# Reading a nanobody interface on an archaeal lipoate–protein ligase

The target is an archaeal lipoate–protein ligase, or possibly one domain of it, and the binder is a 117-residue nanobody.

Target sequence: MTRSGSVKVPDGKLVEVTLTGDERIESARVTGDFFLEPPEARAELEAALEGKPLDVDREALVEAIEAVDAQFIGFDADHLAEATMEAIA

Starting nanobody: EVQLVESGGGLVQPGGSLRLSCVGSGRISSAAFMGWYRQAPGQEPEFLARIFRSGNIRYADSVKGRFTISRDLAKSTVYLQMDYLKPEDTAVYYCNARSNRRSTDAWGQGTQVTVSS

Backbone model:
């Protein structure tokens, strides 16, 4: 079953999350019109979500996301965590 | 909050070297990365180097091979070693720390580097 969530950042970018899994996030895709430097870090963002239980705390998501080695442009870790929580709900 | 203080700037002849230091206080360990920028009068700020929390390093092409970023975690200090300095390197050099949690930056006051004969 595919789940999705999104956040439109005020004066910023759209952040979308699409994920699958029943008890844990088995796969996650992060899309939108934001930028990452370096752009290859998108896979690291997706990996930060994967493996998390579907009852994960929002703060645990924020901590995993903010630790990715990249500059986030147009969004922050709170925004991506919010989109992920929406997808899970 | 994070506070950053740069030091080590000064006047140096072309071909010379300087080492800049940036001492952080507060929640510096929660920063996703720390790095260095510079700005000459009338120009936009230029990215030079950054070191991520993981220890991974990135440089701007313009300074790769001449500048080296490093850190001492025990002293909450980031360094920029600048070798083979040219008059074009004359600028105010700024230390930066960035949090990905809210995509916010902390900046130091800047330290002047002047390269002239």
């Amino acid at each position: 079953m595919t789940r999705s969530g999104s956040v439109k950042v005020p004066d910023g970018k759209l952040v979308e999350v699409t994920l699958t899994g029943d008890e844990r996030i088995e796969s996650a895709r992060v899309t939108g019109d934001f930028f990452l430097e370096p752009p290859e870090a998108r896979a690291e963002l997706e990996a930060a979500l994967e493996g998390k239980p579907l009852d994960v705390d929002r703060e645990a998501l924020v901590e995993a996301i903010e630790a990715v080695d990249a500059q986030f442009i147009g969004f922050d870790a709170d925004h991506l965590a919010e989109a992920t929580m929406e997808a899970i709900a | 909050e994070v506070q950053l203080v740069e030091s080590g700037g000064g006047l140096v002849q072309p071909g010379g070297s300087l080492r800049l230091s940036c001492v952080g206080s507060g929640r510096i360990s929660s920063a996703a990365f720390m790095g260095w920028y510079r700005q000459a009068p009338g120009q936009e700020p230029e990215f030079l180097a950054r070191i991520f929390r993981s220890g991974n390093i990135r440089y701007a092409d313009s300074v790769k091979g001449r500048f080296t970023i490093s850190r001492d975690l025990a002293k909450s200090t980031v360094y920029l070693q600048m070798d083979y300095l040219k008059p074009e390197d004359t600028a105010v050099y700024y230390c930066n720390a960035r949090s990905n949690r809210r995509s916010t930056d902390a900046w130091g006051q800047g330290t002047q580097v002047t390269v002239s004969s």

The site spans the target's helical E59, V62 and E66, a loop around D69, strand residues Q71 and F72, and the stretch from F75 to D78, with E37 and P38 alongside. It is rich in acidic side chains.

Nothing here is measured: all structures and binding effects are computed predictions. Each mutant is compared with the reference, the best design so far. Numbering runs sequentially along each chain, without an antibody numbering scheme.

## F to G at position 33, S to T at position 54

What happens when CDR1's F33, resting against target Q71, loses its side chain while CDR2's S54, hydrogen-bonded to target D69, gains a methyl? Predicted binding diminishes sharply, and the model finds no convincing placement for the nanobody. Lost packing or crowding could be responsible.

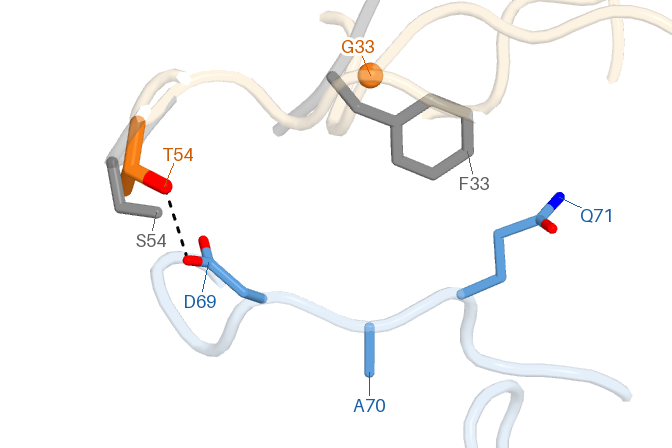
Substitutions at 33 and 54 near target D69, A70 and Q71, with old side chains gray, new ones orange and target residues blue. In every panel, a dashed line is a polar contact in that particular model; only those that persist from model to model count as bonds in the text.

## A to S at position 32, F to Y at position 52

A32 grazes target E66, and F52 lies against D69 and A70. What does adding a hydroxyl to each do? The pair is predicted to boost binding and becomes the reference. S32 hydrogen-bonds to the E66 backbone, while Y52 preserves the ring's packing. The new bond may help, though neither substitution is tested alone.

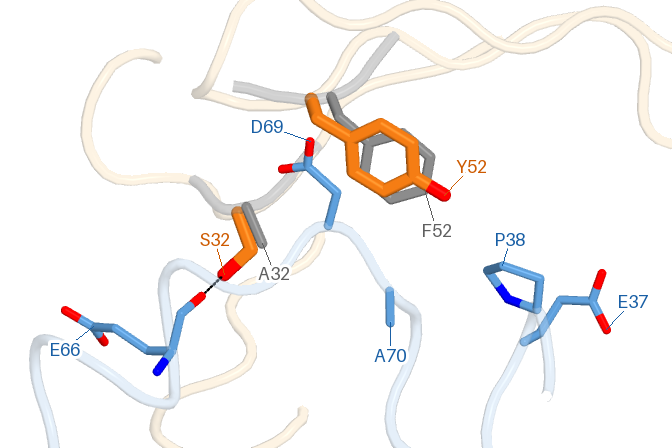
S32 and Y52 beside target E66, D69 and A70.

## R to Q at position 58, R to K at position 102

CDR2's R58 forms a salt bridge with target E37, and CDR3's R102 forms one with D78. How do glutamine and lysine compare? Predicted binding is about the same, so the reference stays. K102 keeps its bridge, while Q58 only brushes E37 and P38, suggesting the E37 bridge is dispensable.

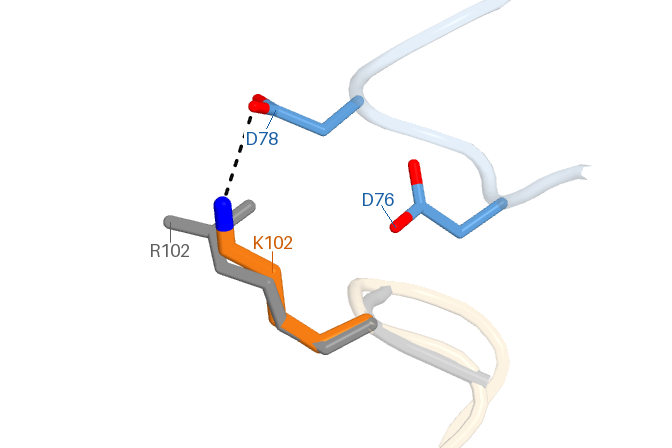
R to K at position 102, near target D76 and D78.

## Y to S at position 52

Can a small serine replace the ring lying on target D69 and A70? This mutant is far less likely to bind, by the model, and has no reliable docked arrangement. Serine keeps a hydroxyl, so the loss probably reflects the missing aromatic surface.

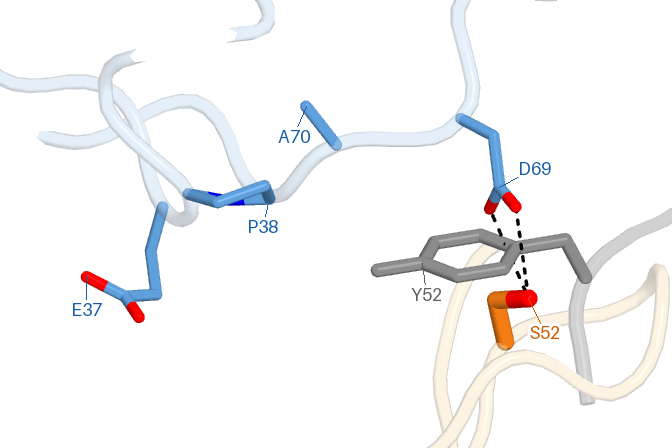
Y to S at position 52, near target D69 and A70.

## S to R at position 30, S to N at position 103

S30 has no lasting target contact, while S103 hydrogen-bonds to the target's F75 backbone. What do longer side chains bring? They are predicted to boost binding, and both carry forward. N103 bonds to the backbones of F72 and F75 and packs against D76, a plausible source of the gain. R30 finds no stable partner, although its charge could suit this acidic target.

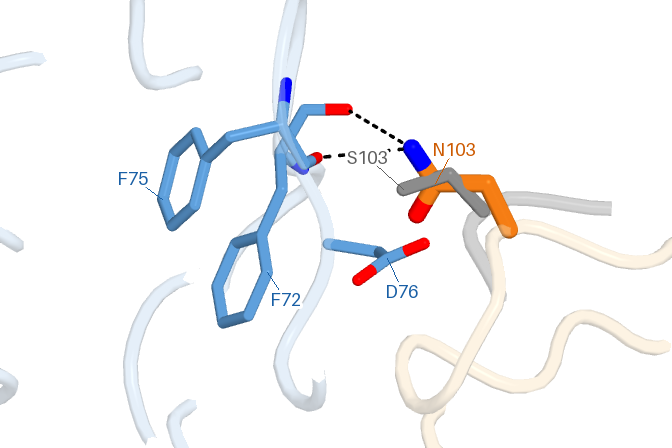
S to N at position 103, with target F72, F75 and D76.

## R to H at position 98

CDR3's R98 donates a hydrogen bond to the target's F72 backbone. How does the shorter histidine fare? By the model, this mutant is more likely to bind, and it becomes the reference. H98 makes no persistent target contact, so the contacts leave the gain unexplained.

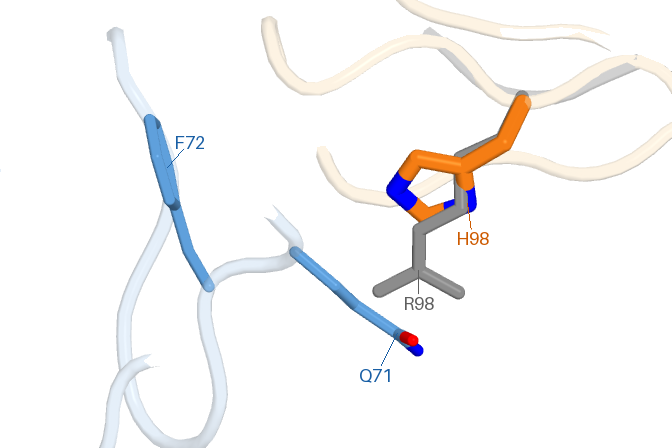
R to H at position 98, near target Q71 and F72.

## R to K at position 50

Does it matter if lysine replaces CDR2's R50, which hydrogen-bonds to target Q71? Predicted binding hardly moves, and the reference stands. K50 only skims Q71, so that bond seems to contribute little.

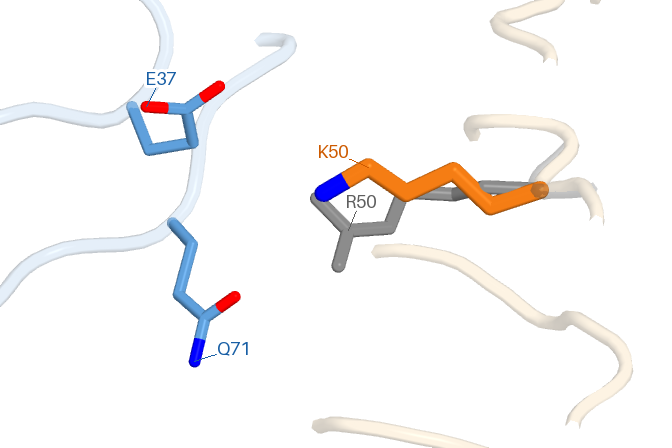
R to K at position 50, near target E37 and Q71.

## H to Y at position 98, D to A at position 105

Neither H98 nor D105 consistently touches the target. What follows from a larger ring and one less acid? The pair is predicted to diminish binding. Y98 packs against target Q71 and A105 remains uninvolved, but the binder's N103 loses its bond to F72. The new packing may come at a neighbor's expense.

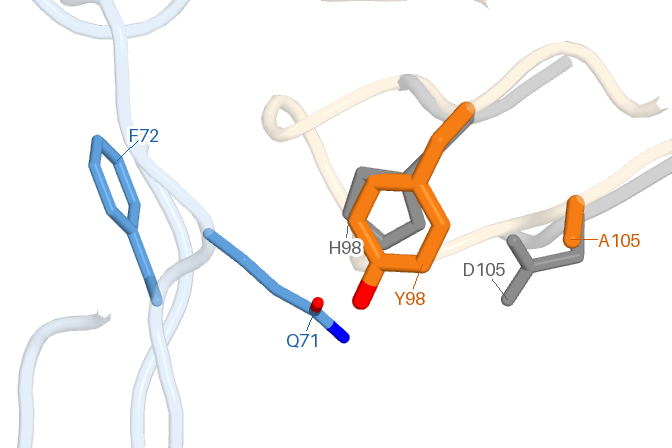
Y98 and A105, with target Q71 and F72.

## R to H at position 50

And if histidine replaces the arginine bonded to target Q71? The model sees little difference, and R50 stays. H50 makes only glancing contact with Q71, while the binder's F33 gains packing on A70. As with lysine, the hydrogen bond looks optional.

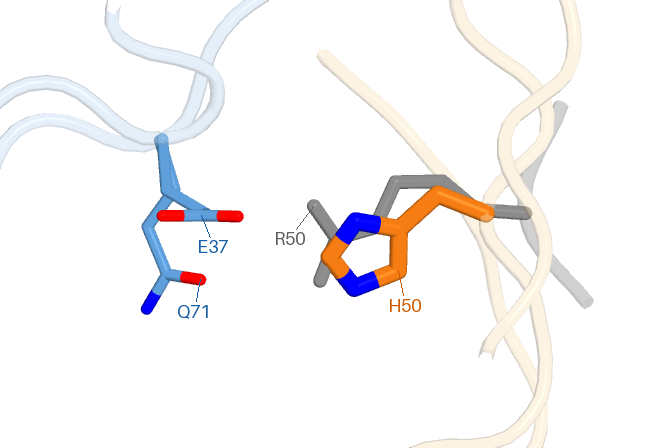
R to H at position 50, near target E37 and Q71.

## S to A at position 54, N to M at position 56

S54 and N56 both hydrogen-bond to target D69. Can nonpolar side chains stand in? The mutant is less likely to bind, by the model. The binder's backbone at 54, 55 and 56 now bonds to D69, and M56 packs against P38 and D69. An aspartate probably prefers at least one polar side chain nearby.

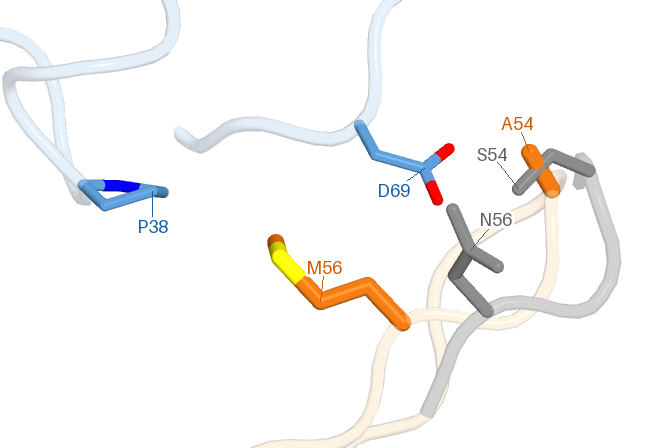
A54 and M56 beside target P38 and D69.

## Y to L at position 52, N to V at position 56

Y52 covers target D69 and A70, and N56 bonds to D69. How do two branched hydrocarbons perform? They are predicted to diminish binding greatly. L52 keeps D69 but loses A70, and V56 scarcely reaches D69. Reduced packing and the missing hydrogen bond may both matter.

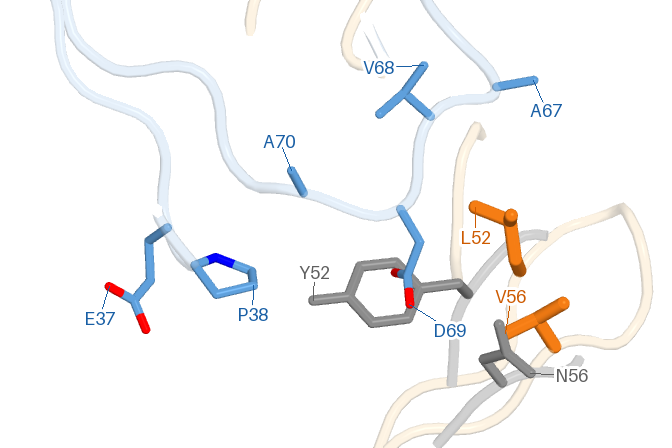
L52 and V56 near target E37, P38, D69 and A70.

## S to L at position 54

What if leucine alone replaces the serine bonded to target D69? Binding diminishes in the prediction. L54 packs against D69 and bonds to it through its backbone, while the binder's R53 loses its salt bridge to E66. A bulky, greasy group probably sits poorly beside the carboxylate.

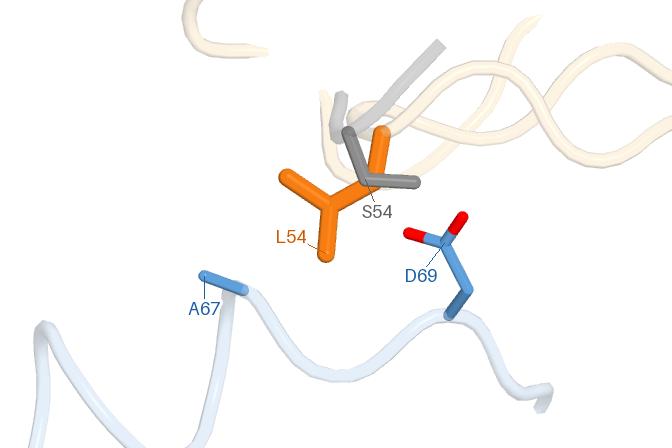
S to L at position 54, near target A67 and D69.

## F to I at position 33, N to L at position 100

F33 rests on target Q71, while CDR3's N100 hydrogen-bonds to the E66 and A70 backbones and packs against E66 and F72. Can aliphatic residues do these jobs? The model rates this mutant much less likely to bind. Both retain their packing, but leucine cannot make the amide's bonds, and the binder's S32 also loses its bond to E66. Unsatisfied target backbone groups are a likely cost, though I33 may contribute.

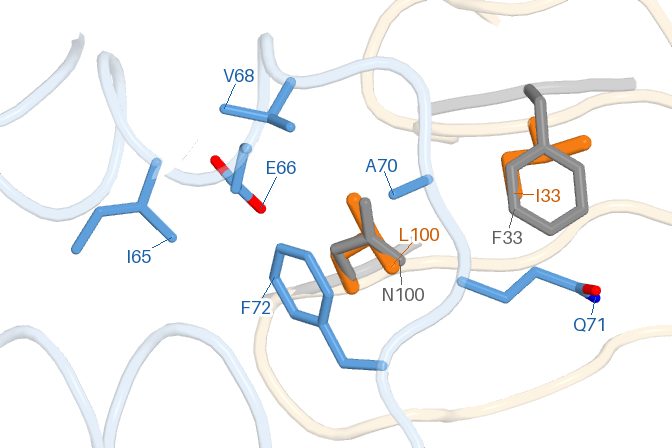
I33 and L100 with target E66, A70, Q71 and F72.

## Y to W at position 52, N to T at position 100

Y52 lies on target D69 and A70, and N100 bonds to the E66 and A70 backbones. What about a bigger ring and a shorter polar group? Together they are predicted to diminish binding severely. W52 loses A70, and T100 makes neither side-chain bond. Polarity alone may be insufficient at 100, but the two effects cannot be separated.

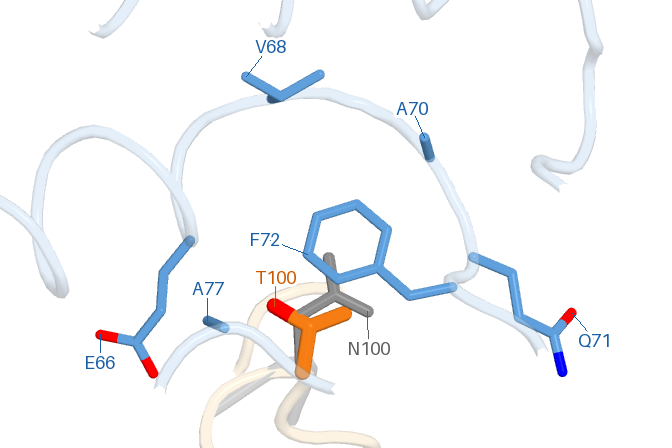
N to T at position 100, among target E66, A70 and F72.

## R to Y at position 102

How does tyrosine do in place of the arginine paired with target D78? Predicted binding is essentially unchanged, and the reference remains. Y102 packs against D78, so either packing compensates or the salt bridge adds little.

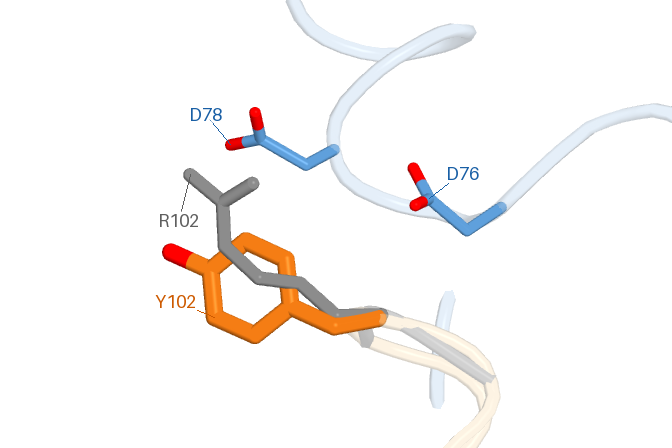
R to Y at position 102, near target D76 and D78.

## R to F at position 53, R to V at position 101

R53 packs against target E66 and A67 and bridges to E66, while R101 bridges to E59 and E66. What if both turn hydrophobic? The mutant is far less likely to bind, by the model. F53 has no stable contact, and V101 packs against V62 and E66 without any salt bridge. The acidic helix probably needs a charged partner.

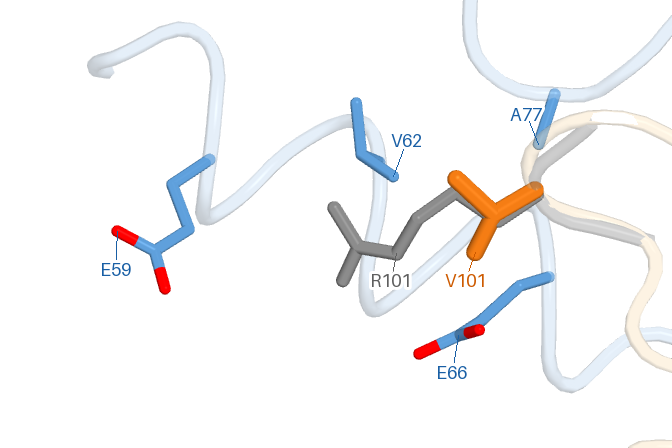
R to V at position 101, facing target E59, V62 and E66.

## R to K at position 101, N to T at position 103

R101 pairs with target E59 and E66, and N103 bonds to the F72 and F75 backbones. Are chemically similar residues interchangeable here? Predicted binding diminishes steeply. K101 keeps the charge yet forms neither bridge, and T103 merely brushes F75 and D76. Reach and geometry seem to matter at one or both positions.

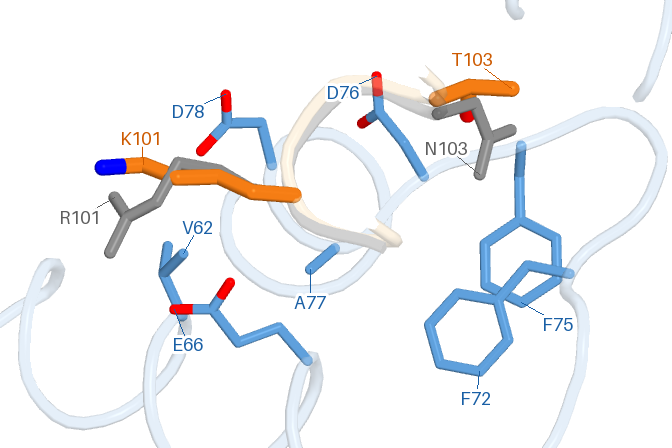
K101 and T103 with target V62, E66, F72, F75 and D76.

## S to G at position 54

What happens when the serine bonded to target D69 loses its side chain entirely? Predicted binding holds about level, and S54 stays. The binder's backbone at 54 through 56 bonds to D69, apparently compensating without leucine's bulk. R53 loses its E66 bridge here too, so that loss alone is unlikely to explain the leucine result.

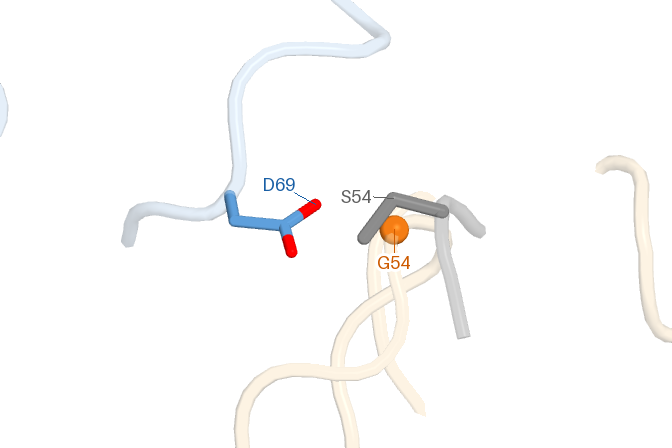
S to G at position 54, beside target D69.

## S to P at position 32, F to V at position 33

S32 bonds to the target's E66 backbone, and F33 rests on Q71. How does CDR1 respond to proline and valine? The model predicts greatly diminished binding. V33 still packs against Q71, but P32 loses the bond, and the binder's R101 loses its backbone bonds to A77 and D78. A reshaped CDR1 may be disturbing CDR3.

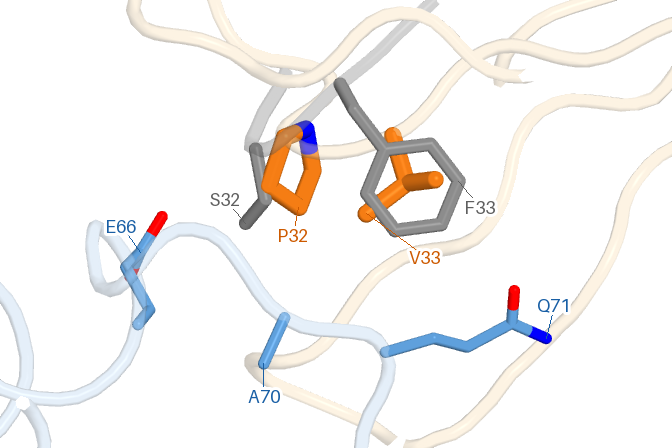
P32 and V33 near target E66, A70 and Q71.

## What this target wants

The best design carries R30, S32, Y52, H98 and N103. By the model, it is far more likely to bind than the starting nanobody, and its interface is predicted with confidence.

Final nanobody: EVQLVESGGGLVQPGGSLRLSCVGSGRISRASFMGWYRQAPGQEPEFLARIYRSGNIRYADSVKGRFTISRDLAKSTVYLQMDYLKPEDTAVYYCNAHSNRRNTDAWGQGTQVTVSS

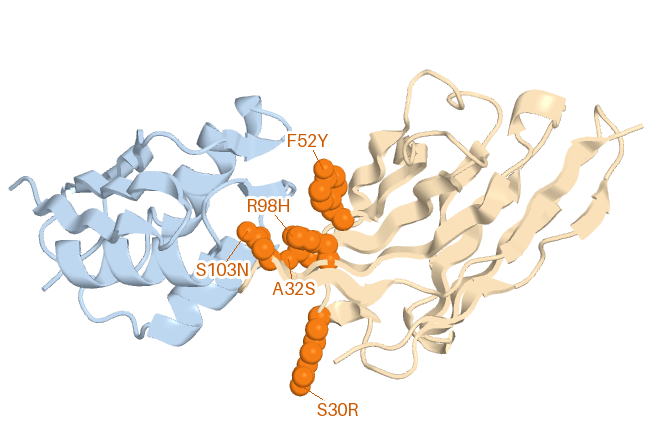
The final complex, with the target pale blue, the binder pale orange and side chains that differ from the start as orange spheres.

The predictions favor polar side chains that reach the target's exposed backbone: serine at 32 and asparagine at 100 and 103. They also favor arginine at 101, facing target E59 and E66, phenylalanine at 33 against Q71, and tyrosine at 52 across D69 and A70. Most of this evidence comes from paired substitutions, so individual credit is uncertain.

Beside target D69, the model prefers serine or glycine at 54 and asparagine at 56. Histidine is favored at 98 despite lacking a steady contact, while 50, 58 and 102 tolerate the alternatives tried. The predictions argue against shrinking the aromatic residues, placing greasy side chains against the target's acids, and giving up the asparagines' hydrogen bonds to its backbone.